# Fitting a helical minibinder to MraZ

The site on MraZ, a bacterial transcriptional regulator, poses a problem of mixed chemistry. One helix presents acidic side chains interspersed with hydrophobic and basic ones, a nearby loop sets a leucine between opposite charges, and both ends of the chain lie within reach. A binder has to cover the nonpolar surface while compensating any charged group that it deprives of water.

Target sequence: MFVGTFEHSLDDKGRVVLPSTFRSYVADRGFLSKLDGCLGLWTPEEFETVASLLRDRVREGQVSSDALRVFAADAAEVRPDSQGRISIPQRLRDFAGFERDLIVNGRLDRIEIWSVDRWNDVATTADQNLADAVVDLGI

Starting binder, 64 residues: NNEDRDLEASRKRRIAYFERLIGEAKEFIKKNSDNGEGTKAGKAELVSLEKQRKEAKKALAAAQ

Folding the sequences together gives this model.
């Protein structure tokens, strides 16, 4: 389970240090995948679970086979080094619009990695969506 | 037939996935009641997960 928001930096070799609270979950290896506007970092078990759920949705006609292909086929296996750094392939850095400063954010079943600019846009929208949802639920 | 059974099993797996995450979100919120930023993040996740579970249950009911 991943929770919390951390500010980290991409180094000159395209590596980012994982927050210490996240490292043990992906210590052996993890999978980086494309998500909407960001990268997801998954444990192997959770990656397989989500890939299986996506395959099910493709069979049901709810998700395109192209979306599953982008999620699974474009994913990269990463192994944190002794300092807890993961190397992010250039193609994934380009996809997510990464510059030097990154947000590493826990989303329960995954870690998300965002450019600061995109994260600020999403964080503002999420705050508004939570407020709207609270009003709809009557709490 | 086999396709109907596979779809039902698929939808049950999706419901179980969201129920697991809802449980984890609720435990996190409970453990972090003194941390406003953590509680806010956990509540946002819970709202999204409960919506997804509701949709998954509707899909299962339609298949049965």
């Amino acid at each position: 389970m991943f929770v919390g928001t951390f500010e980290h930096s991409l180094d000159d070799k395209g590596r980012v240090v994982l927050p210490s609270t996240f490292r043990s979950y992906v210590a052996d290896r993890g999978f980086l995948s494309k998500l909407d506007g960001c990268l997801g970092l998954w444990t192997p078990e959770e990656f397989e679970t989500v890939a299986s759920l996506l395959r099910d949705r493709v069979r049901e006609g709810q998700v395109s086979s192209d979306a599953l292909r982008v999620f699974a086929a474009d994913a990269a296996e990463v192994r944190p080094d002794s300092q807890g750094r993961i190397s992010i392939p250039q193609r994934l850095r380009d996809f997510a619009g990464f510059e030097r400063d990154l947000i590493v954010n826990g989303r329960l079943d995954r870690i998300e990695i965002w450019s600061v600019d995109r994260w600020n846009d999403v964080a503002t929208t999420a705050d508004q969506n939570l407020a709207d949802a609270v009003v709809d639920l009557g709490i | 037939n086999n396709e109907d059974r596979d779809l039902e099993a698929s939808r049950k797996r999706r419901i179980a996935y969201f129920e697991r995450l809802i449980g984890e979100a609720k435990e996190f919120i409970k453990k972090n009641s003194d941390n406003g930023e953590g509680t806010k993040a956990g509540k946002a996740e819970l709202v999204s997960l409960e919506k997804q579970r509701k949709e998954a249950k509707k899909a299962l009911a339609a298949a049965q």

All structures and binding effects here are computed, and none is measured.

In the starting model, the binder's helix 1 runs along the target helix. Binder Arg11, Arg13 and Arg20 form salt bridges with target Glu60, Asp56 and Glu46, respectively. Binder Tyr17 and Leu21 reach target Asp109 in the loop, and binder Phe28 rests on target Val3. From helix 2, binder Glu45 meets target Arg107 and Leu108. Each variant is made from the parent sequence, meaning the best design so far, and is compared with it.

## Helix 2 and the site's charged residues

For D6E+G38D+E45D+Q52K, predicted binding to the target is higher. Binder Asp45 keeps the salt bridge to target Arg107 and the contact with Leu108 on a shorter side chain. Binder Lys52 gains a hydrogen bond to the backbone of target Ile139, although it also comes near the like charge of Arg107. Binder position 6 gives up its salt bridge to target Arg59, and Asp38 has no steady partner. No single change can take the credit, and all four pass into the new parent sequence.

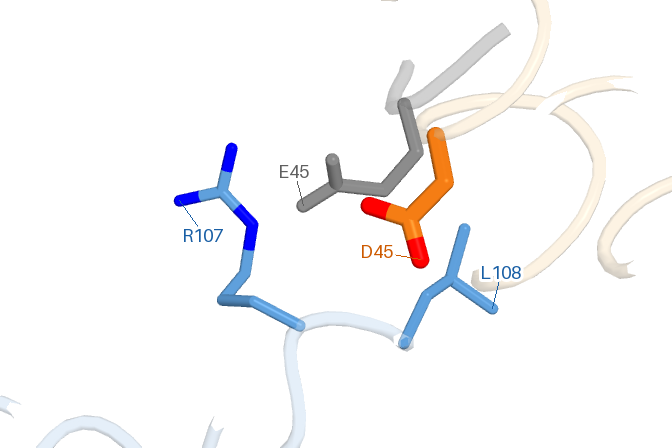
E45D beside target Arg107 and Leu108, with the old side chain gray, the new one orange and target residues blue. Dashes in these pictures mark polar contacts in a single prediction; only those that persist from model to model count as bonds in the text.

Predicted binding strength for the L7K variant seems level with the parent sequence. Leucine and lysine both lie against target Glu60, and the added positive charge forms no steady salt bridge with it. Opposite charges can be neighbors without a useful gain, and Leu7 stays.

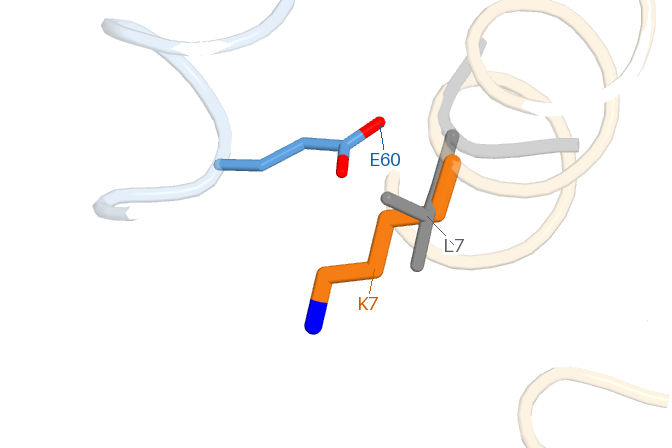
L7K next to target Glu60.

If the binder takes on L21N, its engagement with the target is predicted to be severely impaired. Binder Leu21 lies against target Asp109, whereas the asparagine variant cannot be placed reliably on the target. Although that neighbor is acidic, the leucine probably supplies nonpolar bulk against the loop, and an amide would be costly to bury in its place. Leu21 is retained.

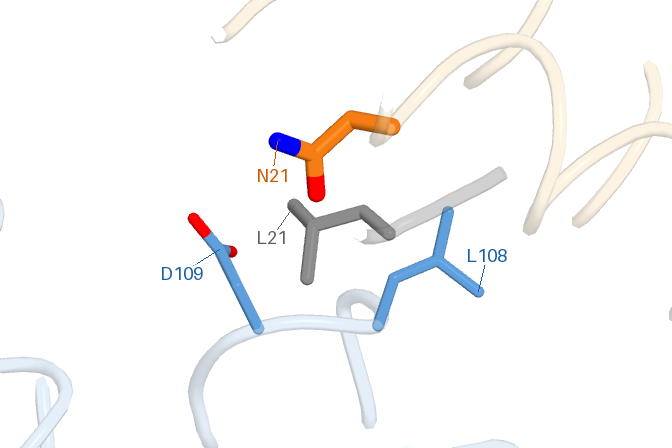
L21N with target Leu108 and Asp109.

As a result of R13K, computed affinity increases. Binder Arg13 pairs with target Asp56 but sits close to the positive charge of target Arg59. Lysine keeps the salt bridge, sheds that close approach, hydrogen-bonds to target Ser52 and leans on Leu53. Its compact charged tip and aliphatic stem appear to suit this mixed patch better than a broad guanidinium group does. Lys13 is carried forward.

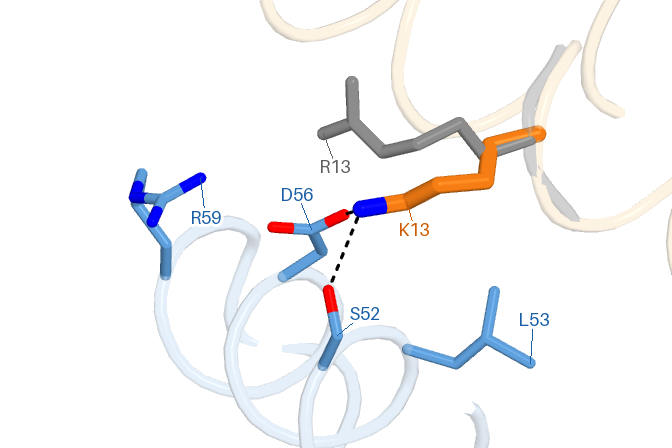
R13K among target Ser52, Leu53, Asp56 and Arg59.

## The target's chain ends and Leu108 loop

Computed against the parent sequence, K52Q is negative for binding. Binder Lys52 donates a hydrogen bond to the backbone of target Ile139, the C-terminal residue, while glutamine finds no lasting contact. This reversal isolates one of the four earlier changes and suggests that the lysine helps in this background, so it stays.

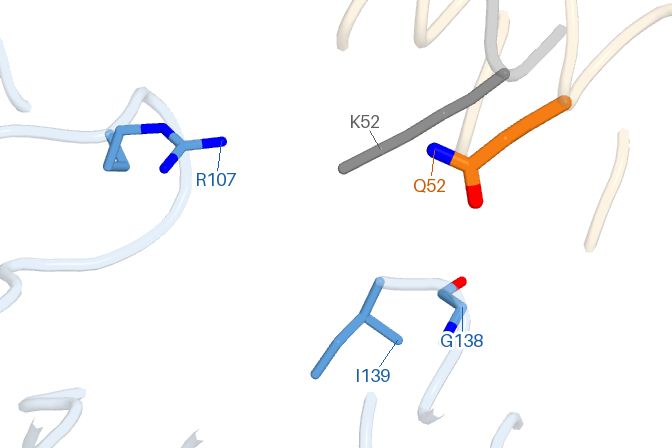
K52Q near target Arg107, Gly138 and Ile139.

For L49Y, modelled binding to the target is much lower. Binder Leu49 only grazes target Leu108, yet with tyrosine there is no dependable model of the complex. The ring may be too large for the space, or may disturb the binder's own helix packing; the contacts do not settle which. The parent sequence keeps leucine.

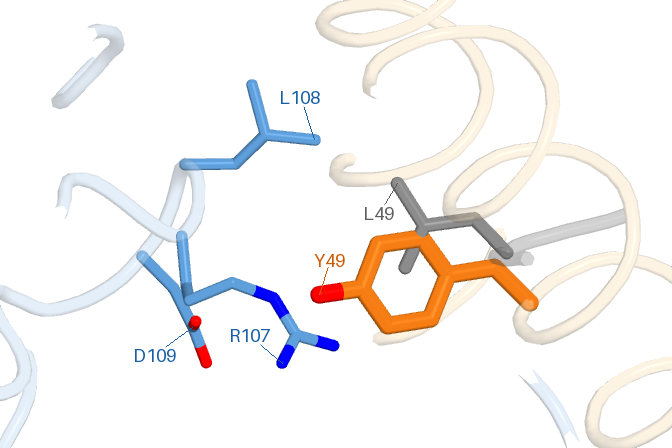
L49Y beside target Arg107, Leu108 and Asp109.

Predicted binding strength for the G42V variant seems far higher than for the parent sequence. Glycine at this helix 2 position makes no steady contact, while valine reaches both target Val3 and Leu108, and binder Asp38 now also settles against Val3. The likely explanation is that a small branched hydrocarbon fills a gap between hydrophobic target side chains and shields them from water. Val42 joins the parent sequence.

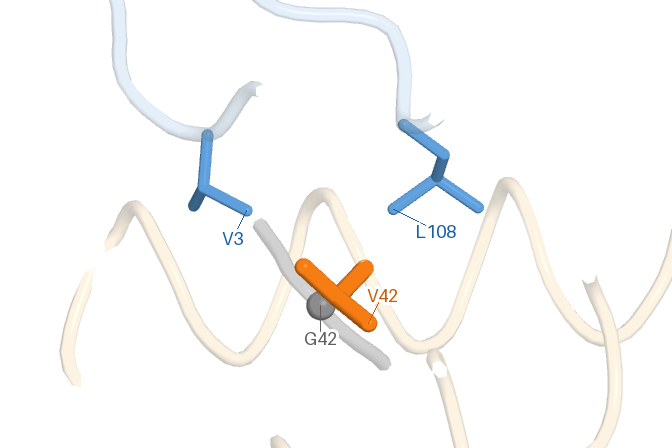
G42V with target Val3 and Leu108.

If the binder now takes on K52Q, its engagement is expected to be preserved. The hydrogen bond to target Ile139 is lost again, as is one from binder Arg14 to the backbone of target Gly138, but this time glutamine rests against target Val135. That contact may compensate, or Val42 may make the lysine less important. The cost of a change evidently depends on its background. With no gain, Lys52 remains.

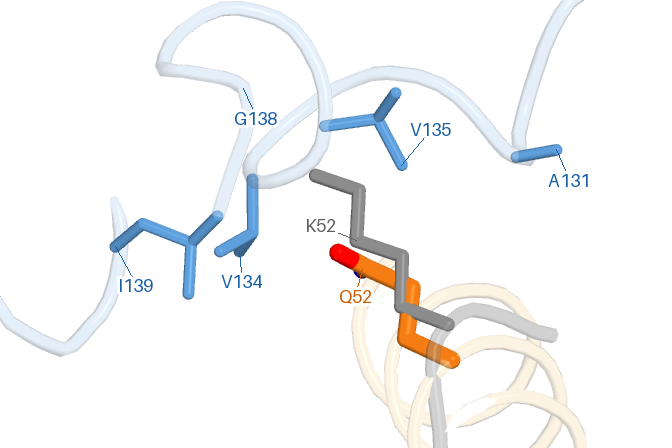
K52Q with target Ala131, Val134, Val135, Gly138 and Ile139.

With F28W, predicted affinity holds. Tryptophan covers target Met1 and Val3 just as binder Phe28 does. This N-terminal patch appears to accept a larger aromatic ring without rewarding it, and the parent sequence keeps phenylalanine.

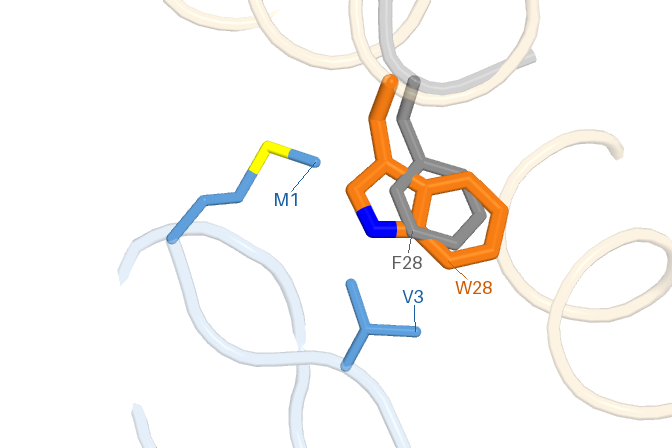
F28W against target Met1 and Val3.

## Helix 1 along the target helix

Computed against the parent sequence, L7R is flat for binding. Arginine lies along target Glu60 as leucine does, with no salt bridge, and binder Ser10 loses its hydrogen bond to that glutamate. Taken with L7K, this suggests a tolerant position where positive charge buys little. Leu7 stays.

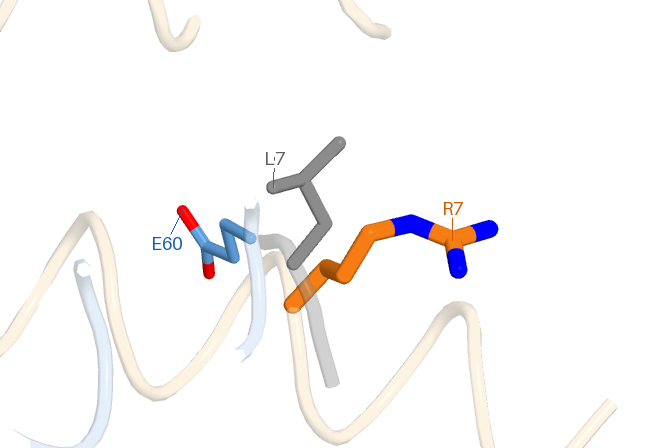
L7R next to target Glu60.

For R20Y, predicted binding to the target is much lower. The salt bridge from binder Arg20 to target Glu46 disappears, and tyrosine hardly reaches that residue. Binder Arg14 also loses its bond to target Gly138. Binder Tyr17 picks up a hydrogen bond to Glu46 and packing against target Asp109, but these neutral contacts apparently cannot replace the charge pair. Arg20 is kept.

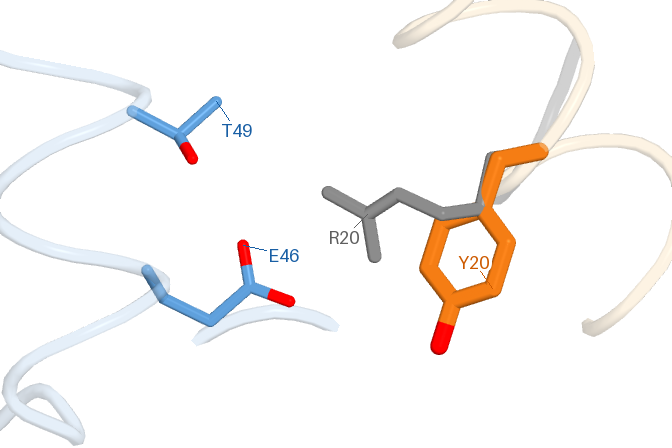
R20Y beside target Glu46 and Thr49.

Modelled binding strength for the S10Y variant seems lower than for the parent sequence. Binder Ser10 sits against target Asp56 and hydrogen-bonds to Glu60. Tyrosine spreads over target Asp56, Arg57 and Glu60, with its hydrogen bond going to Arg57 instead. The broader contact does not help, perhaps because the ring takes water away from charged groups without enough compensation. Ser10 remains.

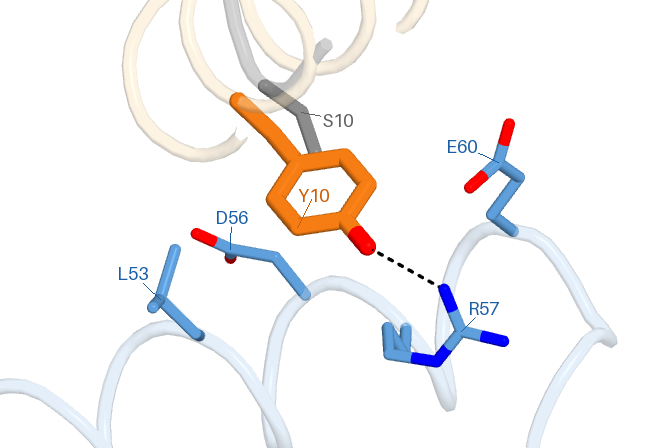
S10Y among target Leu53, Asp56, Arg57 and Glu60.

If the binder takes on K13Y+Y17M+L21F+E24M, its engagement is predicted to be greatly impaired. No trustworthy bound arrangement emerges, so only the old contacts can be read. The changes remove the binder charge that pairs with target Asp56 and the tyrosine that covers target Val50 and Leu53 while bonding to Asp109. They also enlarge binder Leu21 and replace Glu24, which just brushes target Met1. Lost polar pairing is a plausible cause, but no change is isolated, and none is kept.

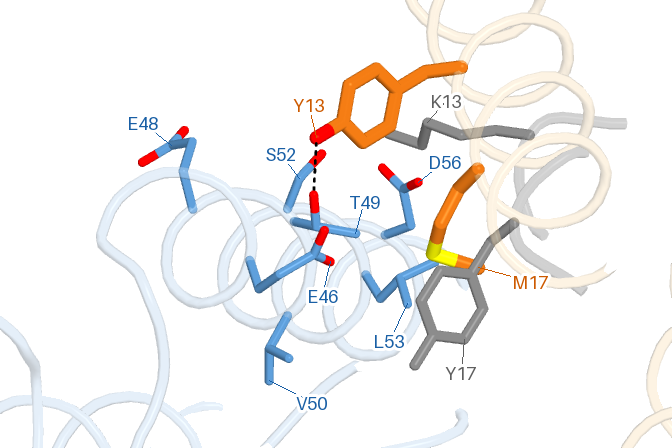
Y17M and K13Y with target Glu46, Thr49, Val50, Ser52, Leu53 and Asp56.

As a result of S10H+Y17V+R20Y+F28K, computed affinity decreases sharply. Here too the binder's placement is uncertain. The replaced side chains span the interface, from target Glu60 through Leu53 and Glu46 to Met1 and Val3. R20Y is already very costly alone, so this result cannot tell us how much the other changes add. The parent sequence stands.

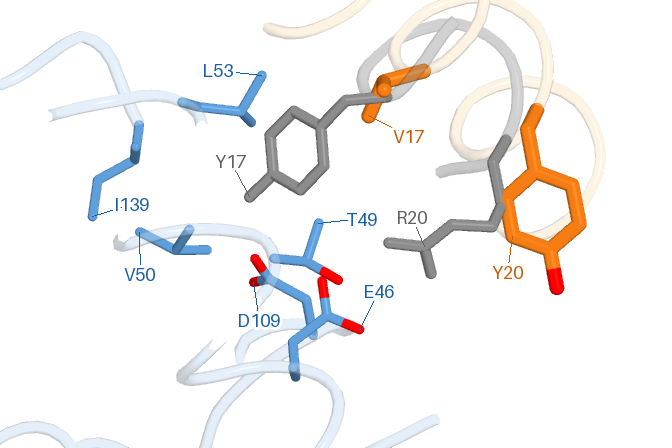
Y17V and R20Y, laid onto the parent sequence's pose, with target Glu46, Thr49, Val50, Leu53, Asp109 and Ile139.

Computed against the parent sequence, K13I is negative for binding. Isoleucine retains the contact with target Leu53 but can neither hydrogen-bond to Ser52 nor pair with Asp56. New contacts from binder Tyr17 to target Glu46 and Asp109 do not make up the difference. Arginine offers the salt bridge here and isoleucine the packing, so lysine probably does best by supplying both, and it is retained.

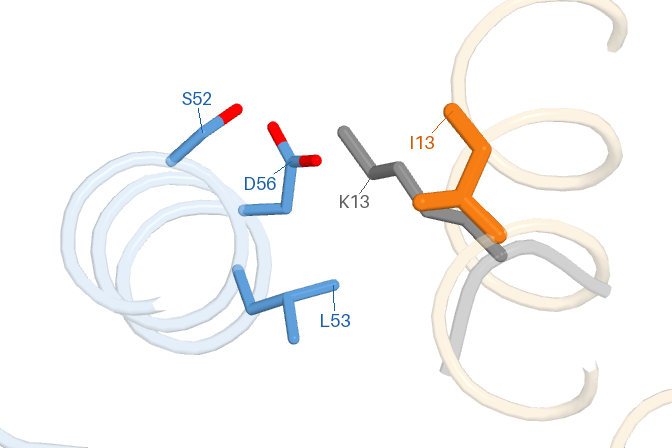
K13I beside target Ser52, Leu53 and Asp56.

## Around target Met1, Val3 and Leu108

For F18L+L21F+F28W+D45P, predicted binding to the target is far lower. Binder Pro45 still touches target Arg107 and Leu108 but has no salt bridge, and proline may distort helix 2. Binder Phe21, Ala25 and Leu49 gain contact with Leu108 while Val42 loses it. Binder Trp28 and Asp38 no longer reach target Val3, and position 18 loses its faint touch on target Gly138. F28W alone is neutral, which points to the other changes or their combination. None is adopted.

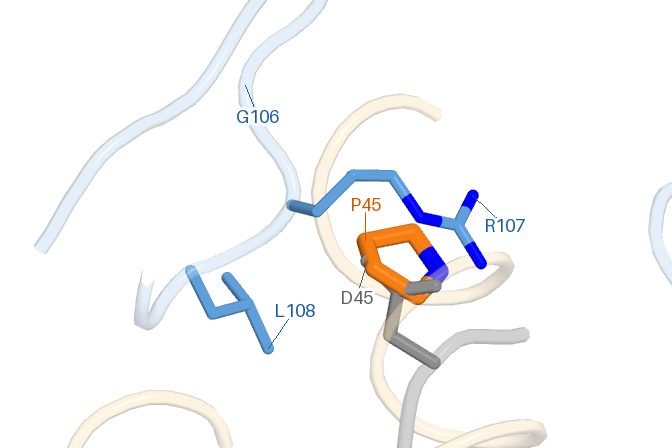
D45P with target Gly106, Arg107 and Leu108.

Computed binding strength for the R11F+F28M+D38N+L49I variant seems lower than for the parent sequence. Binder Met28 still covers target Met1 and Val3, and Ile49 remains marginal at Leu108, but Phe11 and Asn38 have no steady partners. Binder Val42 leaves target Leu108 and Arg14 loses its bond to target Gly138, while new contacts form with target Val135 and Ile139. This looks like an unfavorable shift across the interface, with no single change identifiable as the cause. The parent sequence is unchanged.

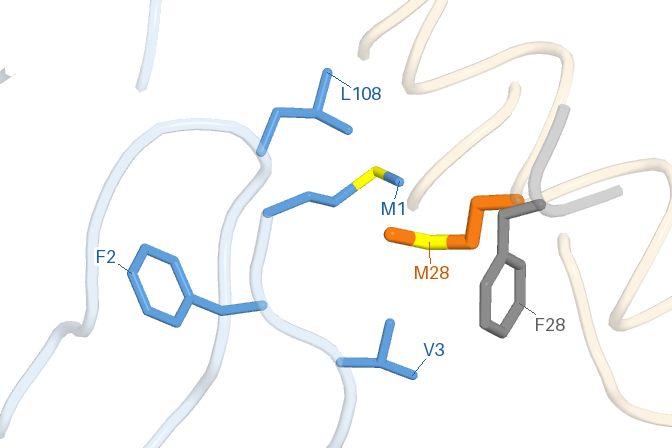
F28M near target Met1, Phe2, Val3 and Leu108.

If the binder takes on F28E, its engagement is expected to be badly impaired. Glutamate still touches target Met1 and Val3, but binder Val42 loses both target Val3 and Leu108, and binder Asp38 loses Val3. Binder Tyr17 and Phe18 gain contact with target Ile139, without rescuing the variant. A carboxylate is probably a poor substitute for a ring on this nonpolar patch, and the effect seems to spread to helix 2. Phe28 stays.

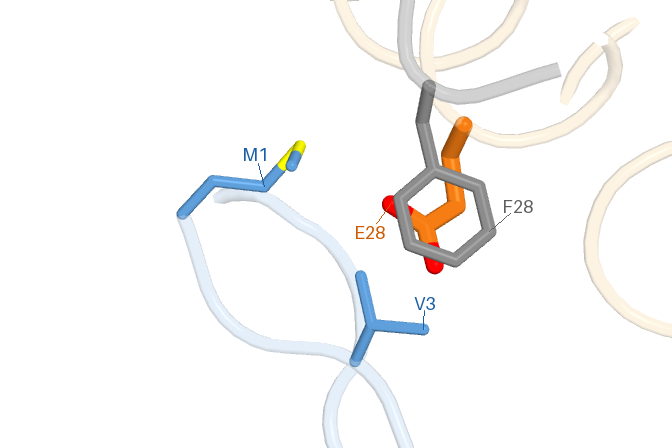
F28E against target Met1 and Val3.

As a result of F28L, predicted affinity decreases steeply. Leucine keeps contact with target Met1 and Val3, and binder Glu24 moves against Met1. Yet binder Asp38 again loses Val3, and Val42 loses target Leu108. Hydrophobicity alone therefore seems insufficient at position 28. Since tryptophan is tolerated, a broad aromatic face may be what keeps the neighboring helix 2 residues seated. Phe28 is retained.

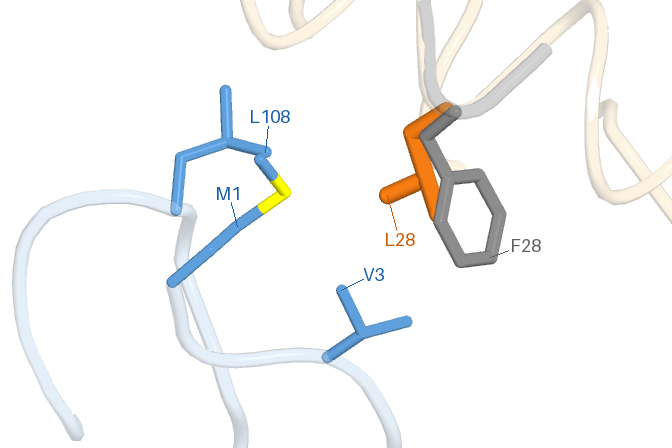
F28L with target Met1, Val3 and Leu108.

## The whole interface

The best design overall is the G42V variant, which carries D6E+R13K+G38D+G42V+E45D+Q52K relative to the start. Its predicted binding is far better than that of the starting binder, and its interface is modelled with confidence.

Final sequence: NNEDRELEASRKKRIAYFERLIGEAKEFIKKNSDNGEDTKAVKADLVSLEKKRKEAKKALAAAQ

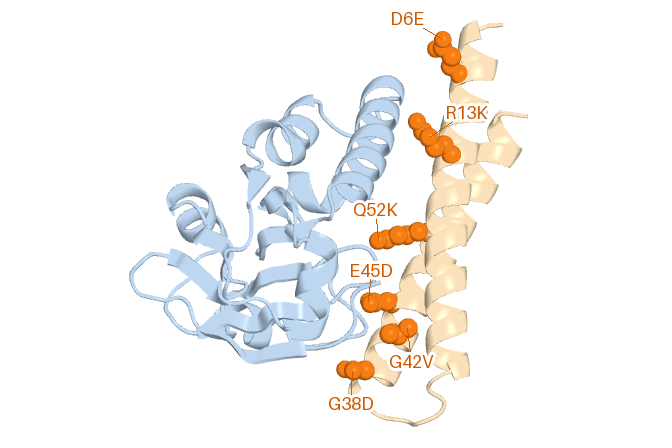
The whole final complex, with the target pale blue, the binder pale orange and side chains that differ from the start as orange spheres.

Along the target helix, the predictions favor well-placed positive charges: binder Lys13 against target Ser52, Leu53 and Asp56, and binder Arg20 opposite target Glu46. Small, polar Ser10 is preferred to tyrosine, while binder position 7 accepts leucine, lysine or arginine about equally. Binder Tyr17 links target Val50 and Leu53 to Asp109, although its contribution is never isolated.

Around the target's loop and N terminus, they favor nonpolar side chains of a particular shape: leucine at binder position 21, an aromatic ring at 28, and valine at 42 to span target Val3 and Leu108. Binder Asp45 supplies an acidic partner for target Arg107. Binder Lys52 reaches the backbone of target Ile139, with a predicted benefit seen only before Val42 is present.

The predictions argue against asparagine at binder position 21, tyrosine at 10, 20 or 49, isoleucine at 13, and leucine or glutamate at 28. Proline at 45 is suspect too, though it is tested only alongside other changes. Above all, they favor side chains that match the local chemistry and also leave their neighbors' contacts intact.